The starting design is a 64-residue minibinder that rests its second and third helices against an anti-sigma regulatory factor (Ser/Thr protein kinase) from Streptosporangium saharense.

Target: MAELAFCLPDLPDVRDFAEAHAVQGGMTRERLADFLVAVNEVATNAVTHGHPTAKAVMRIWCVGRTLVVEVHDEGHWDPETPPGETPPAPFATSGMGLWVARMVSSDIRFETGAAGTFITMFFKV

Starting design: MTEEEIEKILRENFDEGYEAAVLAFVELKKQAESPEEKEMISRVFADLNFEYRDKKLKEEAEKQ

Modelled complex:
């Protein structure tokens, strides 16, 4: 397992971190672009929806041939309408990045509570 | 389609806004005739997406 704490200006570093660990985990070049888009969108969400000085933590590990990426921030989501589950309506611009992340990952899960929000993405390598 | 043609389409849609870019990306992936073309579309979109997000961060920082 690898871990990186980050805030808004660190987003390019988050992409580099995620890329290095995806390659180490055996992710093929043809899957890497979609993976990094998902990482970028979820990481951006985490540091733009939290507190004004929000920090987030990304954790990456493998379970068999699945790369798991967890992003934790101290913000909260409305659990009645999990983000990214449906295509955006014509005027719905919020959640567009998370919708893309859902489209390109094998699975994505959202948990929110007193410790904040955890977004967990699953990618085949 | 060529990588240059795909880039032109996606860049034009990013100029319209992120929603337009995402919808164009989805449509290009649906219309793609091979796994190789789908992969190329994904690479081009990723590059433009990172450019877009990084530019917006710089613009917000400069307003402060």
């Amino acid at each position: 397992m690898a871990e990186l704490a980050f805030c808004l200006p660190d987003l390019p570093d988050v992409r580099d971190f995620a890329e290095a660990h995806a390659v180490q985990g055996g992710m093929t070049r043809e899957r890497l672009a979609d993976f990094l888009v998902a990482v970028n969108e979820v990481a951006t969400n985490a540091v733009t929806h939290g507190h004004p000085t929000a920090k987030a933590v990304m954790r990456i590990w493998c379970v068999g041939r699945t790369l798991v990426v967890e992003v934790h921030d101290e913000g909260h989501w409305d659990p009645e309408t999990p983000p990214g589950e449906t295509p955006p309506a014509p005027f719905a611009t919020s959640g567009m990045g998370l919708w893309v992340a859902r489209m390109v990952s094998s699975d994505i899960r959202f948990e929110t509570g007193a410790a904040g929000t955890f977004i967990t993405m699953f990618f085949k390598v | 389609m060529t990588e240059e043609e795909i880039e032109k389409i996606l860049r034009e849609n990013f100029d319209e806004g992120y929603e337009a870019a995402v919808l164009a990306f989805v449509e290009l992936k649906k219309q793609a005739e091979s796994p190789e073309e789908k992969e190329m579309i994904s690479r081009v979109f990723a590059d433009l997406n990172f450019e877009y997000r990084d530019k917006k961060l710089k613009e917000e920082a400069e307003k402060q």

Binder helix 2 lays Y18, E19, V22 and V26 along a hydrophobic patch formed by target M96, W99, V100 and M103. Helix 3 follows the target's E30 to E41 stretch and reaches on toward R15 and L8. All structures and binding effects here come from prediction, not laboratory measurement.

## Trial 1: F50->M

Binder F50 sits against target R15, L36, V37 and N40. With F50->M, the predicted call is much weaker binding. No reliable pose emerges, but a flexible methionine probably fills this site less well than a broad, rigid ring.

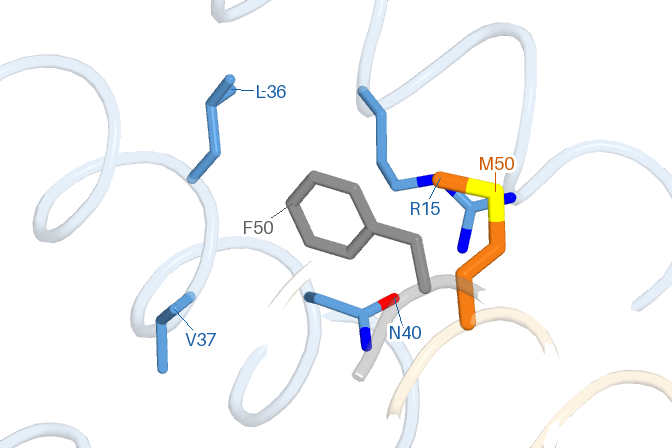
F50->M beside target R15, L36, V37 and N40, with the old side chain gray, the new one orange and target residues blue. These views use one predicted model apiece and draw its polar contacts as dashes; the text goes by what most predictions agree on, which may be fewer bonds.

## Trial 2: D54->A

Binder D54 forms a salt bridge with target R15. Relative to the running best, predicted binding deteriorates with D54->A. The variant's placement is uncertain; the likely cost is the charge pair, which alanine cannot form.

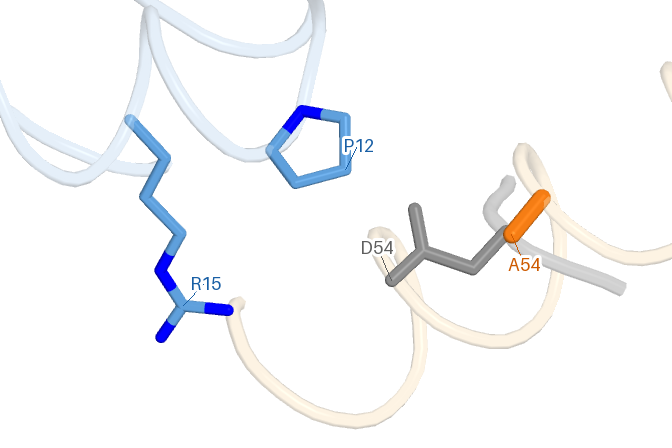
D54->A beside target P12 and R15.

## Trial 3: R43->Q, F45->Y, L57->Q

Binder R43 grazes target A33, F45 rests on V37, and L57 meets L8 and L11. These mutations sharply decrease predicted affinity. The complex is too uncertain to read. A polar glutamine may suit the target's leucines poorly, but no mutation can be singled out.

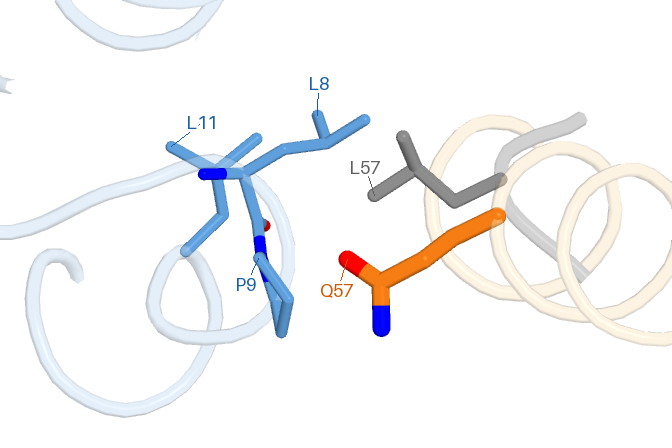
L57->Q beside target L8, P9 and L11.

## Trial 4: A46->V

Binder A46 lies against target A33. The A46->V variant shows greatly reduced predicted binding. It has no dependable pose, though a branched side chain may simply be too bulky where the helices approach closely.

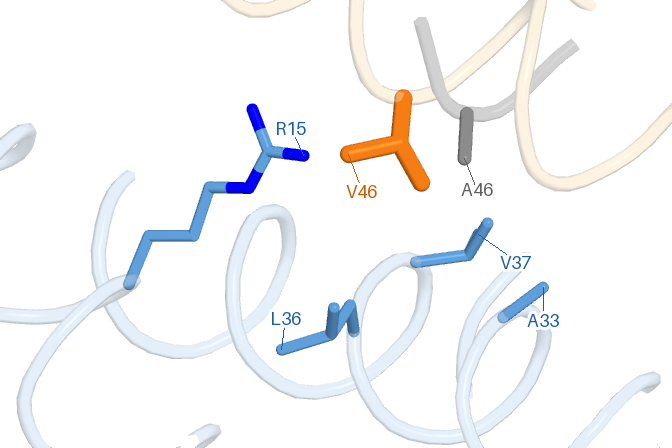
A46->V beside target R15, A33, L36 and V37.

## Trial 5: K29->N, E39->H

Binder K29 pairs with target D34, and E39 leans on E30. The predicted call is a large loss of binding. The model cannot place this variant securely. Short, neutral asparagine cannot keep the salt bridge, but histidine may share the blame.

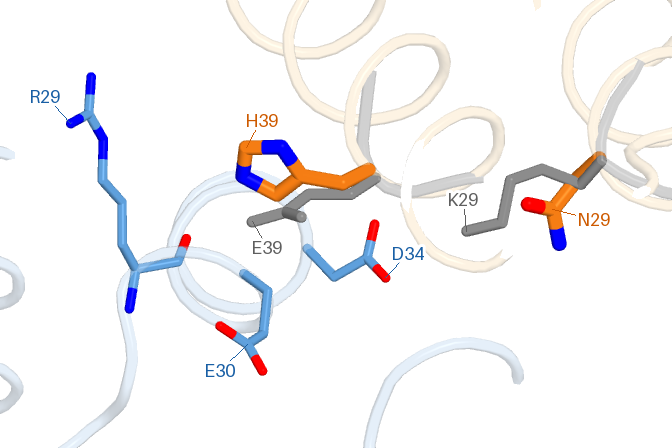
E39->H and K29->N laid onto the earlier design's pose, beside target R29, E30 and D34.

## Trial 6: R53->T

Binder R53 makes a salt bridge with target E41. Against the running best, predicted binding improves, and R53->T is carried forward.

Threonine sits against target N40 and hydrogen-bonds to it, while binder A46 loses touch with A33 and F50 with V37. A compact hydroxyl side chain apparently fits here better than a long arginine, even at the price of a charge pair.

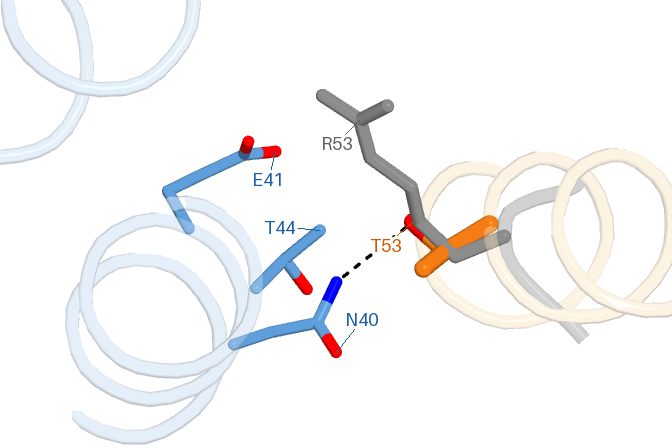
R53->T beside target N40, E41 and T44.

## Trial 7: S42->N, F45->L

Binder S42 hydrogen-bonds to target D34, and F45 covers V37. Introducing these mutations greatly lowers predicted affinity. With no trustworthy pose, the cause stays open: asparagine may crowd the serine's site, or leucine may cover V37 less well.

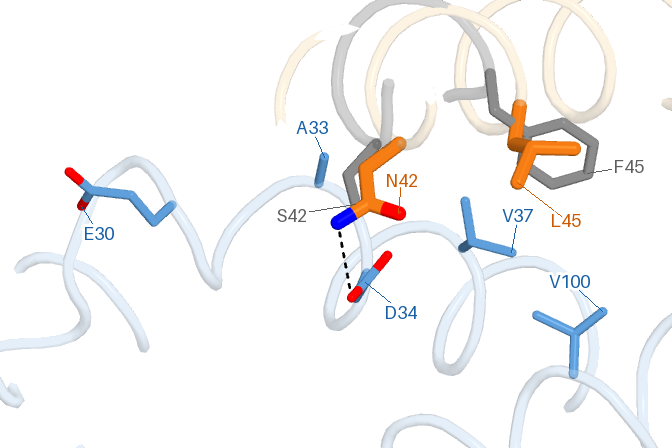
S42->N and F45->L beside target E30, A33, D34, V37 and V100.

## Trial 8: E19->K, F45->Y

Binder E19 lies against target P90 and M96, and F45 against V37. This variant shows improved predicted binding and becomes the running best.

K19 touches target F91, A92 and M96 and hydrogen-bonds to the backbone of F91 and A92, while Y45 stays on V37. Lysine can donate to backbone carbonyls as glutamate cannot, a plausible source of the gain, though neither mutation is tested alone. Tyrosine, also present in trial 3, is evidently tolerated here.

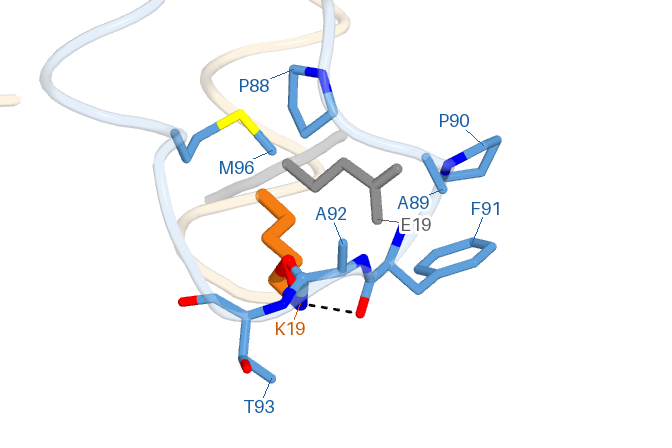
E19->K beside the target's P88 to T93 loop and M96.

## Trial 9: N49->L, T53->I

Binder N49 hydrogen-bonds to target N40 and E41, and T53 to N40. The predicted call is far weaker binding.

L49 rests on target N40, I53 only brushes L11 and N40, and binder S42 gains contact with A33. Removing both polar side chains may leave N40 covered but without a hydrogen-bond partner.

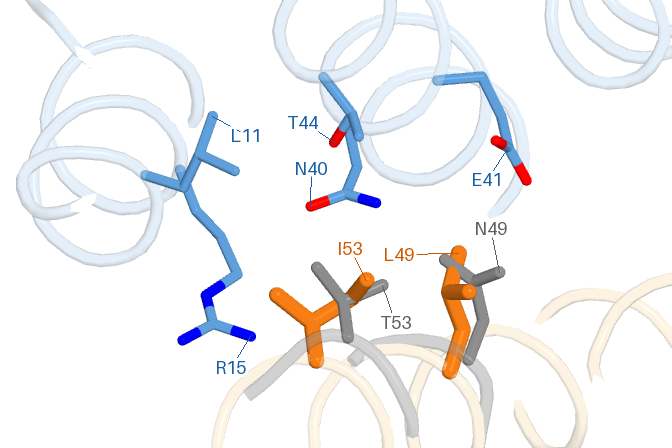
T53->I and N49->L beside target L11, R15, N40, E41 and T44.

## Trial 10: K29->R

Binder K29 holds a salt bridge to target D34. With K29->R, predicted binding is about unchanged, and the running best keeps lysine. Arginine forms the same bridge, suggesting that either long, positive side chain serves.

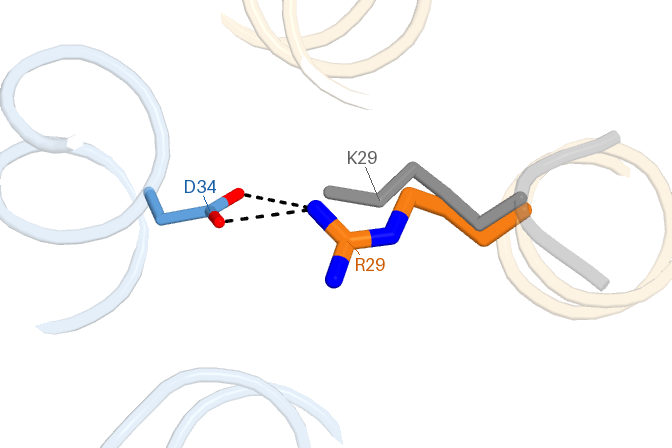
K29->R beside target D34.

## Trial 11: K29->R, N49->L, A61->L

Binder K29 pairs with target D34, N49 hydrogen-bonds to N40 and E41, and A61 has no lasting contact. Together the mutations greatly increase predicted affinity, and all are carried forward.

Binder R29 keeps the bridge, L49 nestles against target V37, N40 and E41, and L61 reaches P9. Binder Y18 trades its M96 contact for a hydrogen bond to the G97 backbone, and F25 gains V100. Since K29->R alone changes little, the leucines probably supply the gain by burying more surface, in unknown shares. Unlike in trial 9, T53 remains to partner N40.

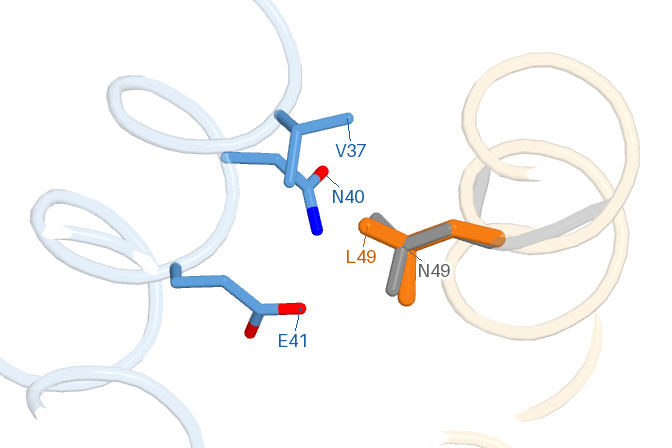
N49->L beside target V37, N40 and E41.

## Trial 12: E39->D, F50->P, L61->I

Binder E39 touches target E30, F50 sits on R15, L36 and N40, and L61 on P9. The variant shows much poorer predicted binding.

P50 retains only R15, while D39 and I61 make glancing contacts. Binder L49 leaves V37 and T53 loses its hydrogen bond, although R43 gains A33 and Y45 bonds to E41. Proline is the main suspect, since it removes the ring and tends to distort helices.

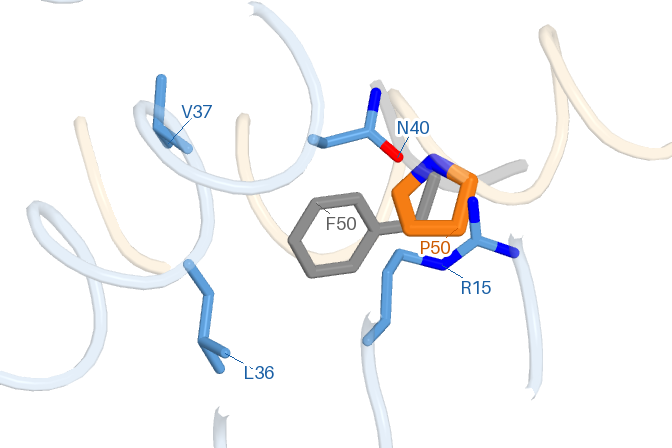
F50->P beside target R15, L36, V37 and N40.

## Trial 13: D54->V, L57->D, E60->I

Binder D54 pairs with target R15, L57 covers L8, P9 and P12, and E60 skims L8. Relative to the running best, predicted binding falls steeply.

V54 and I60 hardly engage, and D57 keeps only L8. Binder D47 takes over the bridge to R15, but V22, L49 and F50 each lose hydrophobic contact. Losing D54, costly in trial 2, and placing a charge on a nonpolar patch probably both contribute.

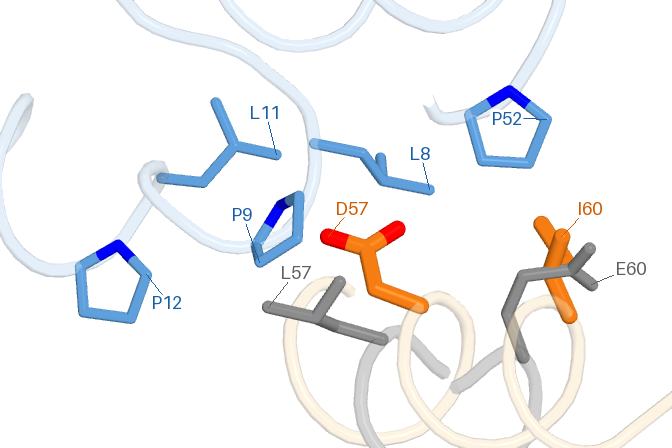
L57->D and E60->I beside target L8, P9, L11, P12 and P52.

## Trial 14: Y18->D, F25->I, E60->R

Binder Y18 hydrogen-bonds to target E41 and the G97 backbone, F25 lies on V100 and M103, and E60 skims L8. These mutations cut predicted affinity severely.

R60 settles on L8, but D18 only grazes M96 and I25 has no stable contact. Binder L23 and V26 also slip off M96 and M103. Losing both rings likely loosens helix 2, and aspartate is a poor neighbour for acidic E41.

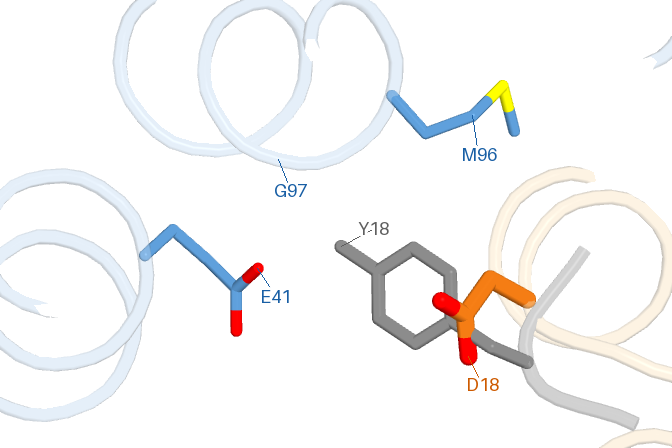
Y18->D beside target E41, M96 and G97.

## Trial 15: L49->M

Binder L49 fits against target V37, N40 and E41. The L49->M variant shows markedly reduced predicted binding.

Methionine keeps V37 and N40 but not E41. The hydrogen bonds from binder Y18 to G97 and T53 to N40 disappear, as does V22's contact with W99. Leucine's branched shape seems to help seat both helices, so hydrophobicity alone is not enough.

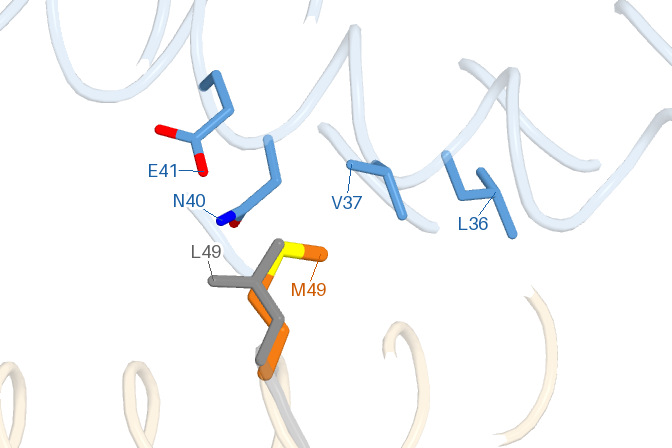
L49->M beside target L36, V37, N40 and E41.

## Trial 16: Y18->H, R29->K, Y45->H

Binder Y18 links target E41 and G97, R29 pairs with D34, and Y45 covers V37. The predicted call is weaker binding.

H18 bonds to E41 and touches M96 but misses G97. K29 and H45 keep their partners, while binder F25 loses V100. Given trial 10, the histidines are the likelier cause, being shorter and more polar than tyrosine.

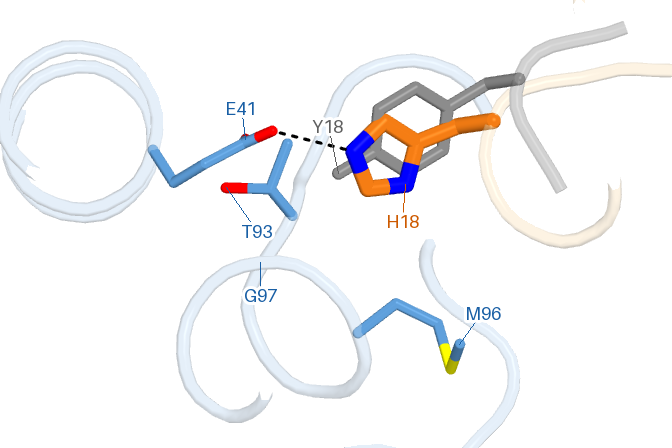
Y18->H beside target E41, T93, M96 and G97.

## Trial 17: Y18->P, V22->A

Binder Y18 bonds to target E41 and G97, and V22 sits among M96, W99 and V100. Compared with the running best, predicted binding declines.

P18 makes no sustained contact, A22 reaches only M96, and binder F25 loses M103. Both smaller side chains probably leave this surface underfilled.

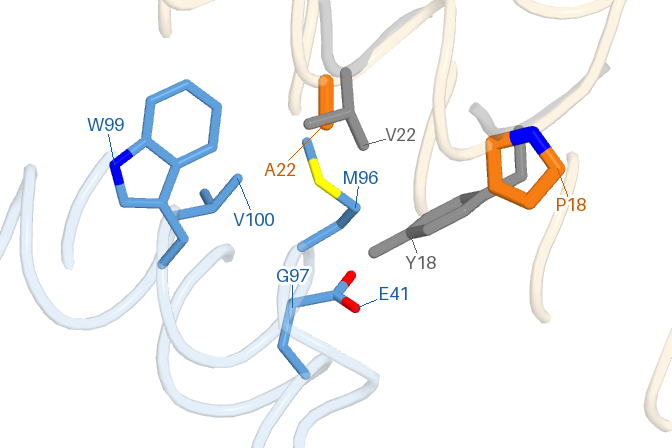
V22->A and Y18->P beside target E41, M96, G97, W99 and V100.

## Trial 18: S42->V, T53->N

Binder S42 hydrogen-bonds to target D34, and T53 to N40. Introducing the pair decreases predicted affinity substantially.

N53 still bonds to N40, whereas V42 presses on A33 and D34 without a hydrogen bond. Binder R29 shifts from D34 to M103, and F25 leaves V100 and M103. Stranding D34's charge beside valine is a likely cause, though asparagine may contribute.

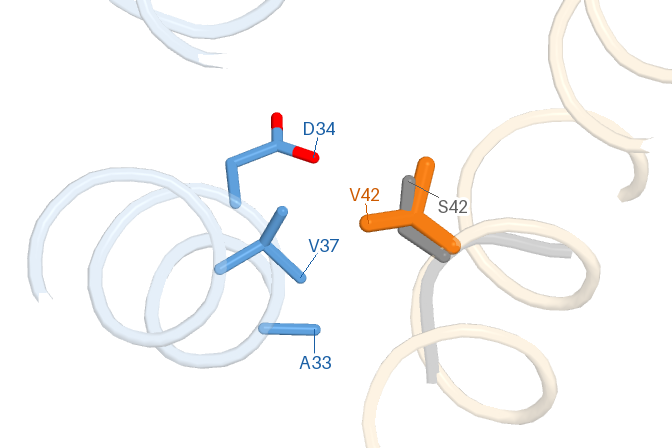
S42->V beside target A33, D34 and V37.

## What the target favors

The overall best is the design from trial 11, carrying E19->K, K29->R, F45->Y, N49->L, R53->T and A61->L. It is predicted to bind far better than the start, with a confidently modelled interface.

Final design: MTEEEIEKILRENFDEGYKAAVLAFVELRKQAESPEEKEMISRVYADLLFEYTDKKLKEELEKQ

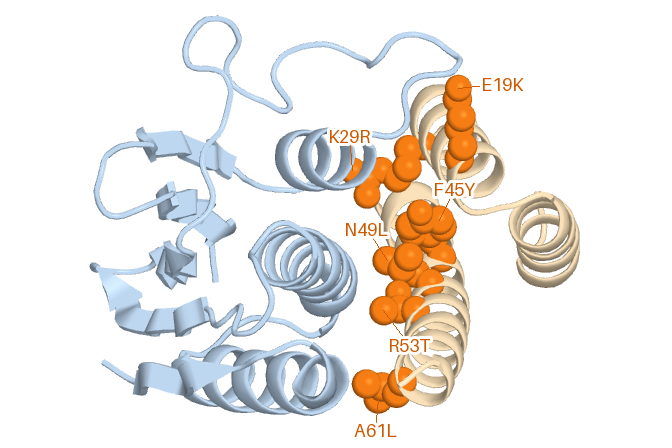
The whole final complex, with the target pale blue, the binder pale orange and side chains that differ from the start as orange spheres.

On binder helix 2, the predictions favor tyrosine at 18 to link target E41 and G97, and lysine at 19 for the F91 loop. Hydrophobic V22, L23, F25 and V26 cover the target's M96 to M103 patch. Lysine or arginine at 29 and serine at 42 satisfy target D34.

On helix 3, they favor an aromatic ring at 45 over target V37, small alanine at 46, leucine at 49 and phenylalanine at 50. Threonine at 53 partners target N40, aspartate at 54 pairs with R15, and leucines at 57 and 61 cover the L8 to P12 patch.

The clearest evidence, from single mutations, supports T53 and warns against methionine at 49 or 50, valine at 46 and alanine at 54. Combined mutations suggest, less firmly, avoiding helical prolines, smaller side chains on helix 2's hydrophobic face, polar residues at 57, and changes that leave target D34 or N40 without a polar partner.